A nanobody against the tobacco polcalcin Nic t 2

How does a binder cover an oily surface that has charged side chains scattered around it? That is the problem at this largely helical site on polcalcin Nic t 2, a calcium-binding pollen protein from Nicotiana tabacum. Leucine, methionine and aromatic rings lie beside glutamate and aspartate, which are costly to strip of water without a polar partner.

We will follow a ranked series of nanobody mutants, each compared with the best design so far, the parent. All structures and binding effects here are computed predictions, not laboratory measurements.

The target sequence: MAEADDPQDIADRERIFKRFDANGDGQISATELGETLQTLGSVTPEEVKYMMDEIDTNKDGFISFQEFIEFARANRGLIRDVAKIF

The starting nanobody: EVQLVESGGGLVQPGGSLTLSCAASGFDFSRSGMAWYRQAPGKKRELVAGIILSVLPTYMDSVKGRFTISRDNAKNSVYLQMNSLRAEDTAVYYCATNERGIFKPLQEEGVDLWGQGTLVTVSS

Backbone model:
Amino acid sequence: MAEADDPQDIADRERIFKRFDANGDGQISATELGETLQTLGSVTPEEVKYMMDEIDTNKDGFISFQEFIEFARANRGLIRDVAKIF
Amino acid sequence: EVQLVESGGGLVQPGGSLTLSCAASGFDFSRSGMAWYRQAPGKKRELVAGIILSVLPTYMDSVKGRFTISRDNAKNSVYLQMNSLRAEDTAVYYCATNERGIFKPLQEEGVDLWGQGTLVTVSS
Repeated sequence: MAEADDPQDIADRERIFKRFDANGDGQISATELGETLQTLGSVTPEEVKYMMDEIDTNKDGFISFQEFIEFARANRGLIRDVAKIF
Repeated sequence: EVQLVESGGGLVQPGGSLTLSCAASGFDFSRSGMAWYRQAPGKKRELVAGIILSVLPTYMDSVKGRFTISRDNAKNSVYLQMNSLRAEDTAVYYCATNERGIFKPLQEEGVDLWGQGTLVTVSS
């Protein structure tokens, strides 16, 4: 049975993705991820790499919108809490 | 030796506060996600809070606004500040991680290392 996404979750995911995709190219690089996370607090390059490695499922060095959406569906609580920050 | 050691549990009145601590050893703390779970008698173990890096906390709905998770990578420690405690918060609280996955401990089946637990009792 397919579970429908909550419209607010859909809107939040798009907003979060756009916040991290600073150059607007439709992908999130490790640099963009790290720079955005640094605005929230102290984050090391190693921590950014670990986060990147778990989200970038096709291992091309970028997070596509589809990869982000799949990650967000698997981590709804985290993403809802992140949405309150952005 | 790879372990998580919780402390700080105890007996507290409703409305009171406690701070739980979890000391980690024997693995690379900075590459691990950290979480607190709890299990009340006769209930399933449930995620209370998790923290991804030092900057991305998440909480179960019933504790939002009352509990705060934090971590200190220099001390290999994670903390849970519990305020405005209620009787339904009574449980054994467990520190949890996955040694190689930042997000994995946010789901119980993704945890690969558990502490022994610390009992929190909220009773008048």

Numbering is sequential along each chain, with no antibody scheme. Initially, the binder's R31, in CDR1, rests on target Y50. In CDR2, I52 meets target L78, L53 meets target E47 and M51, and T58 and Y59 hydrogen-bond to target D81, which also pairs with framework K64. In CDR3, F103 lies among target M51, E54, I55, F71 and L78.

We begin with I102L in CDR3, and its predicted consequence for complex formation is a gain. Isoleucine leans only on target E54. Leucine also reaches target Y50 and M51, and its backbone hydrogen-bonds to E54. The side chains are isomers, so moving the branch away from the backbone probably improves the fit. This mutant becomes the parent.

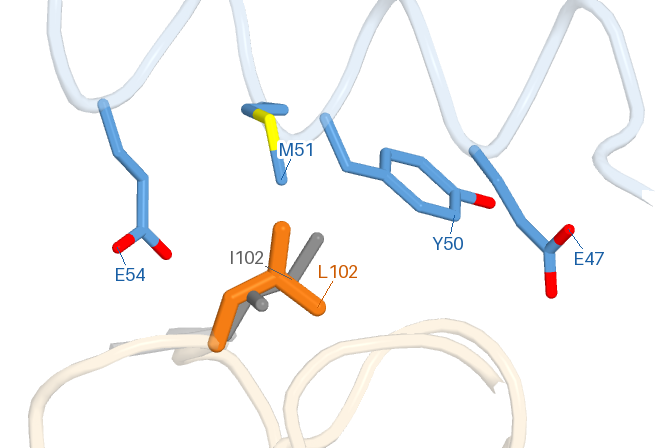
I102L beside target Y50, M51 and E54, with the old side chain gray, the new one orange and target residues blue. The close-ups each come from a single predicted structure, whose polar contacts are dashed; the text goes by what most predictions agree on, which may be fewer bonds.

With V55T in CDR2 and L102F in place, the nanobody is expected to bind far worse. It cannot be placed reliably, so we have no new contacts to read. Threonine may bring an unwelcome hydroxyl to target L40, G41 and V43, or phenylalanine may crowd leucine's space. The parent stays.

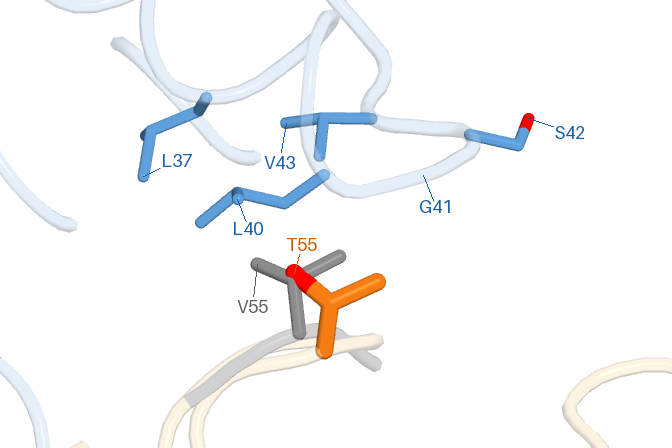
V55T laid onto the parent's pose, near target L40, G41 and V43.

It seems that L102I with F103L is strongly unfavorable to predicted binding. Again, no trustworthy pose emerges. The first swap restores the lower-ranked isomer, and the second removes the ring that spans target M51, F71 and L78. Together they may leave CDR3 poorly anchored, and neither is kept.

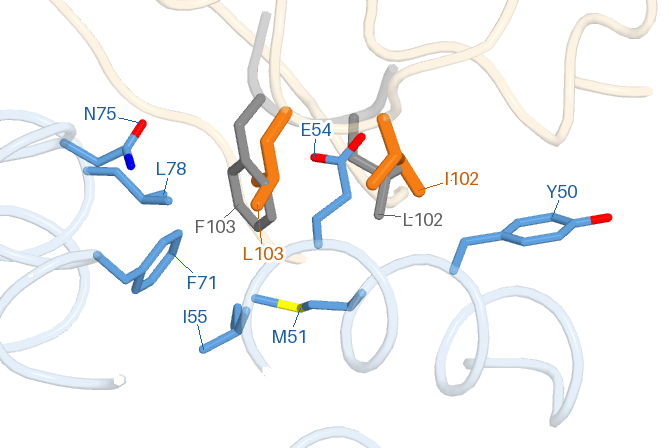
L102I and F103L with target Y50, M51, E54, F71 and L78.

Versus the parent, D28G with S30N, both in CDR1, is predicted to bind better. Glycine gives up a glancing contact with target Y50. Asparagine, like serine, only brushes target E47 and Y50, and now E46 too. Shedding a negative charge near an acidic patch could help, but such faint contacts explain little. Both swaps go forward.

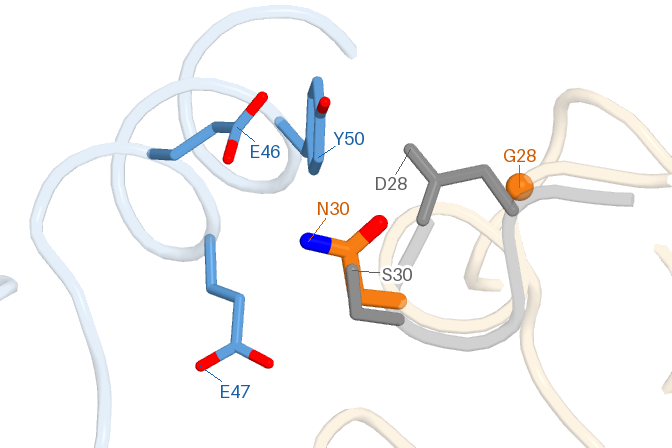
D28G and S30N near target E46, E47 and Y50.

For L102R, the computed consequence is a large loss of binding. You might expect arginine to pair with target E54, but there is no dependable pose to inspect. Leucine also covers target Y50 and M51, and a long, charged side chain is presumably a poor substitute there. Leucine stays.

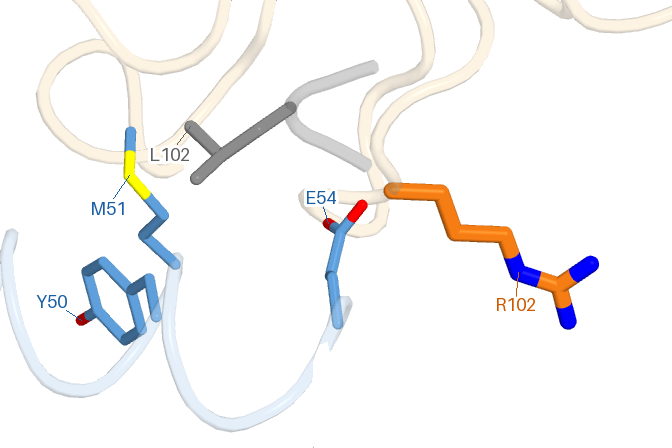
L102R laid onto the parent's pose, beside target Y50, M51 and E54.

With N30S and L102I in place, modelled binding is far worse. Serine merely grazes target E47, and the binder's N73 loses its hydrogen bond to that glutamate. Isoleucine keeps target Y50, M51 and the backbone hydrogen bond, but no longer nestles against E54. This fits a preference for leucine, though either swap could contribute. We keep the parent.

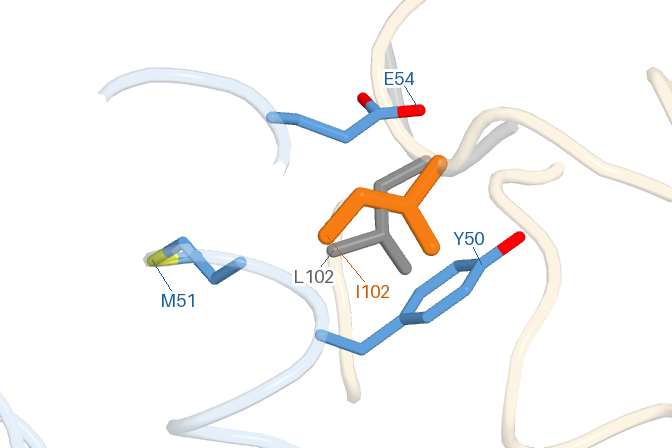
L102I against target Y50, M51 and E54.

Placed in the parent, N30R with the CDR2 swap P57Q appears favorable to predicted binding. Where asparagine hardly reaches, arginine lies along target E47 and forms a salt bridge, while binder N73 lets go of that residue. Glutamine, like proline, only skims target L78 and D81, and binder L56 moves from target L37 to V82. The charge pair is an attractive explanation, but it is not tested alone. Both swaps enter the parent.

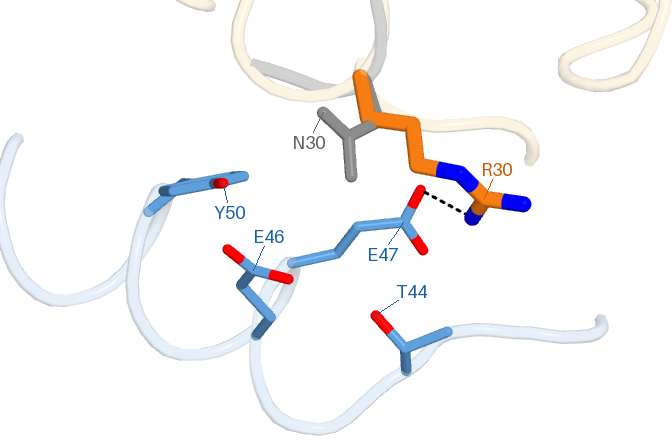
N30R near target T44, E46, E47 and Y50.

Against this parent, R31V is predicted to bind worse. Valine still touches target Y50, but the neighboring R30 loses its salt bridge, and binder I52 and L102 stop pressing on target L78 and E54, respectively. Arginine may therefore help seat the surrounding loops. It stays.

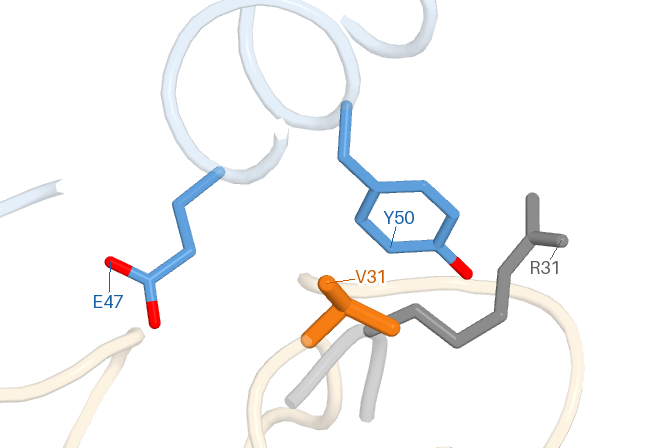
R31V beside target E47 and Y50.

Take L53F in CDR2 with R100I in CDR3: the predicted result is a loss of binding. The ring adds target Y50 to leucine's contacts, and position 100 trades a faint touch on target E54 for a backbone hydrogen bond to Y50. However, the R30 salt bridge goes, binder I52 leaves target L78, and binder V55 leaves target V43. Local additions apparently cost fit elsewhere, and the parent stands.

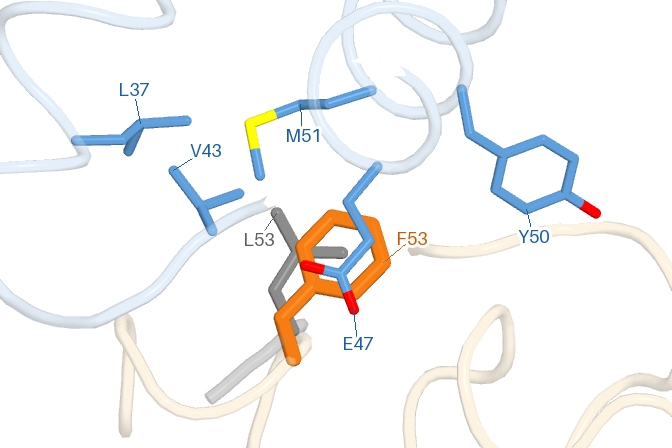
L53F among target V43, E47, Y50 and M51.

With G101V and F103P in CDR3, the nanobody is expected to bind far worse. Its position on the target is uncertain. Valine restricts a flexible glycine near target E54, while proline removes both the aromatic ring and the backbone NH that could bond to that glutamate. Either might distort the loop, and we keep neither.

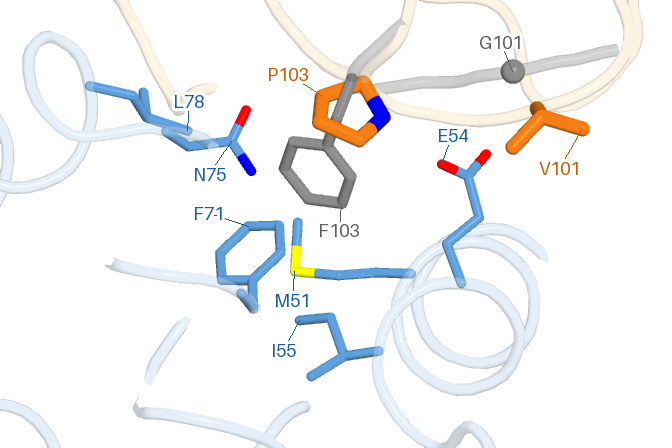
G101V and F103P laid onto the parent's pose, near target M51, E54, F71 and L78.

The CDR2 pair S54L and L56M appears strongly unfavorable to modelled binding. Serine has no steady partner, whereas leucine reaches target V43, E47 and M51. Methionine extends beyond target V82 to F20, L40, I85 and F86. But the binder shifts: its I52 and L53 find new partners, L53 leaves target E47, and T58 loses target L78 and its hydrogen bond to the G77 backbone. The new packing may displace a better arrangement. The parent remains.

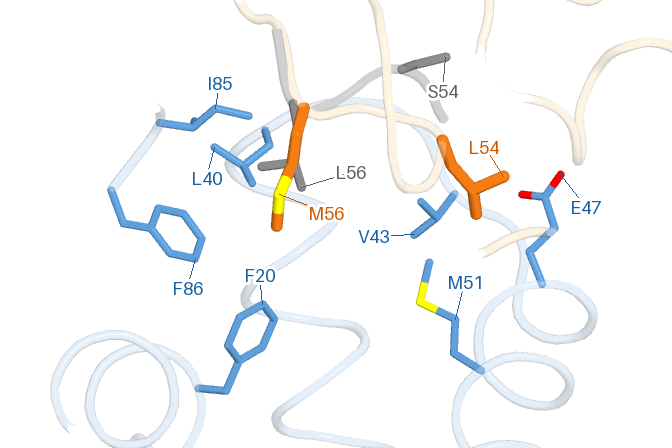
S54L and L56M, with the old binder laid onto the new pose, near target F20, V43, M51 and I85.

Versus the parent, R100Y with F103E is computed to bind far worse. Neither new residue holds a steady contact, and the pose shifts, costing the R30 salt bridge and the contacts with target Y50 and V43 made by binder R31 and V55. A carboxylate is probably ill suited to a greasy hollow beside target E54, though tyrosine may share the blame. Both swaps are dropped.

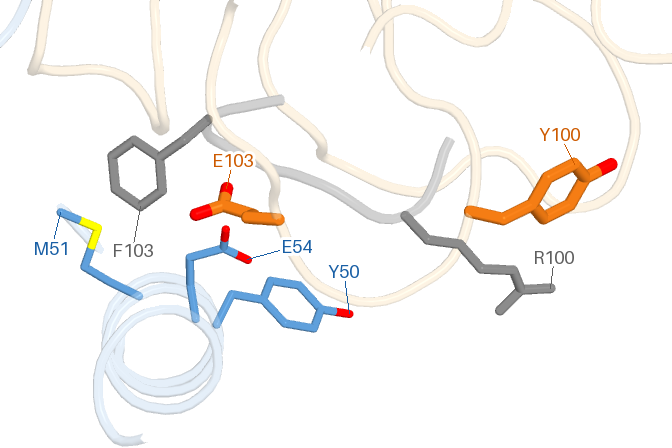
R100Y and F103E, with the old binder laid onto the new pose, near target Y50, M51 and E54.

For R30N with V55P, the predicted effect on complex formation is a large loss. Asparagine gives up the salt bridge to target E47, although binder N73 regains its hydrogen bond there. Proline keeps valine's partners, but binder L56 picks up target L37 and takes over M51 from binder L53, while L102 loosens against target E54. Lost charge or a constrained backbone could be responsible. The parent is unchanged.

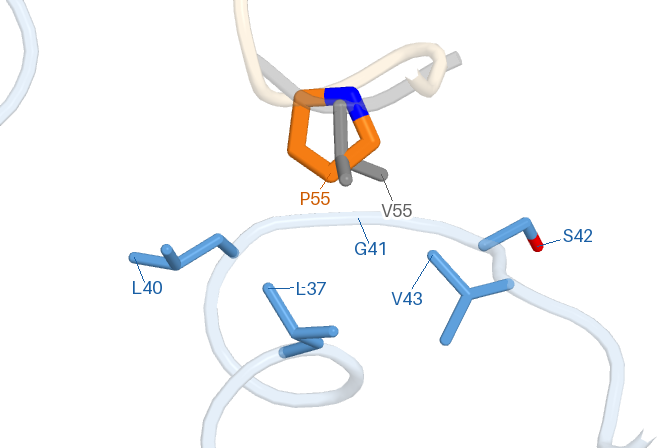
V55P beside target L40, G41 and V43.

With L53M in place, the nanobody is expected to bind about the same. Methionine keeps target E47 but loses M51, and binder L102 no longer packs against target E54. Those losses do not explain a tie, and the position may simply tolerate a flexible residue of similar size. Leucine is retained.

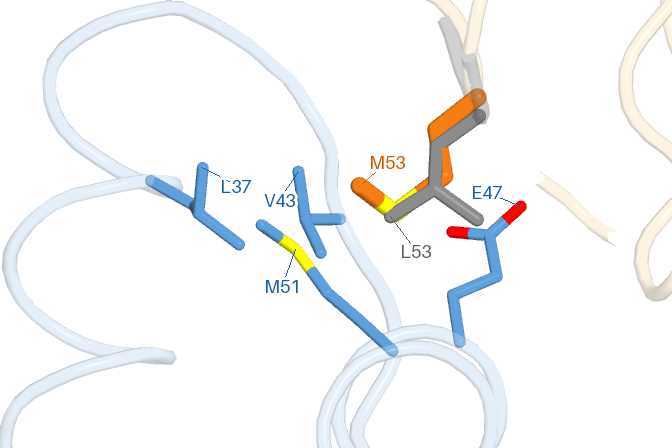
L53M near target L37, V43, E47 and M51.

It seems that R30S with F103L is highly unfavorable to predicted binding. Serine cannot make the salt bridge. Leucine keeps target E54 and F71 but loses M51, I55, L78 and the backbone hydrogen bond, and binder I52 and L56 lose their partners too. The smaller side chain probably underfills the hollow, although the two effects cannot be separated. We stay with the parent.

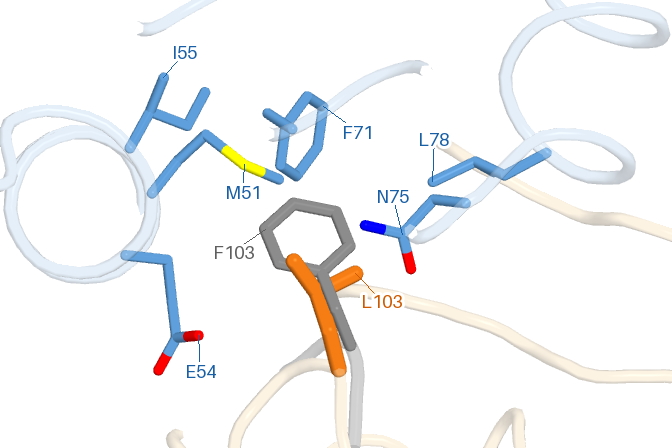
F103L among target M51, E54, I55, F71 and L78.

Compared with the parent, R31L with L56I is predicted to bind far worse. Position 31 loses its hold on target Y50, and position 56 moves from target V82 to L78. Binder I52 leaves L78, perhaps crowded out, and F103 loses its backbone hydrogen bond. Neither swap is kept.

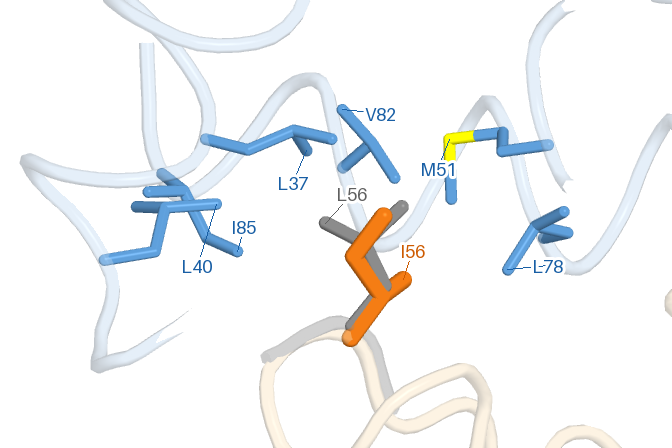
L56I near target L37, L78, V82 and I85.

The best design overall thus carries D28G, S30R, P57Q and I102L. Its predicted binding is far better than the start's, with moderate confidence in the interface.

Its sequence: EVQLVESGGGLVQPGGSLTLSCAASGFGFRRSGMAWYRQAPGKKRELVAGIILSVLQTYMDSVKGRFTISRDNAKNSVYLQMNSLRAEDTAVYYCATNERGLFKPLQEEGVDLWGQGTLVTVSS

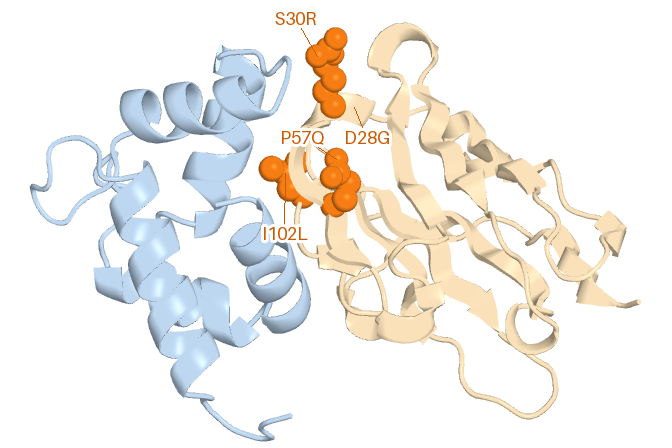
The final complex, with the target pale blue, the binder pale orange and side chains that differ from the start as orange spheres.

So what does this target want? In CDR3, the predictions favor leucine at 102 over target Y50 and M51, and phenylalanine at 103 reaching target I55, F71 and L78, both with backbone hydrogen bonds to target E54. In CDR1, they favor arginine at 30 beside target E47 and at 31 against target Y50. In CDR2, they favor leucine or methionine at 53, valine at 55 and leucine at 56, while the unvaried T58, Y59 and framework K64 supply polar partners for target D81. Only binder positions 31, 53 and 102 are changed alone, so the other preferences are more tentative. The predictions argue against charge at 102 or 103, isoleucine at 102, losing the ring at 103, and extra bulk in CDR2 that gains local contact while the rest of the interface loosens.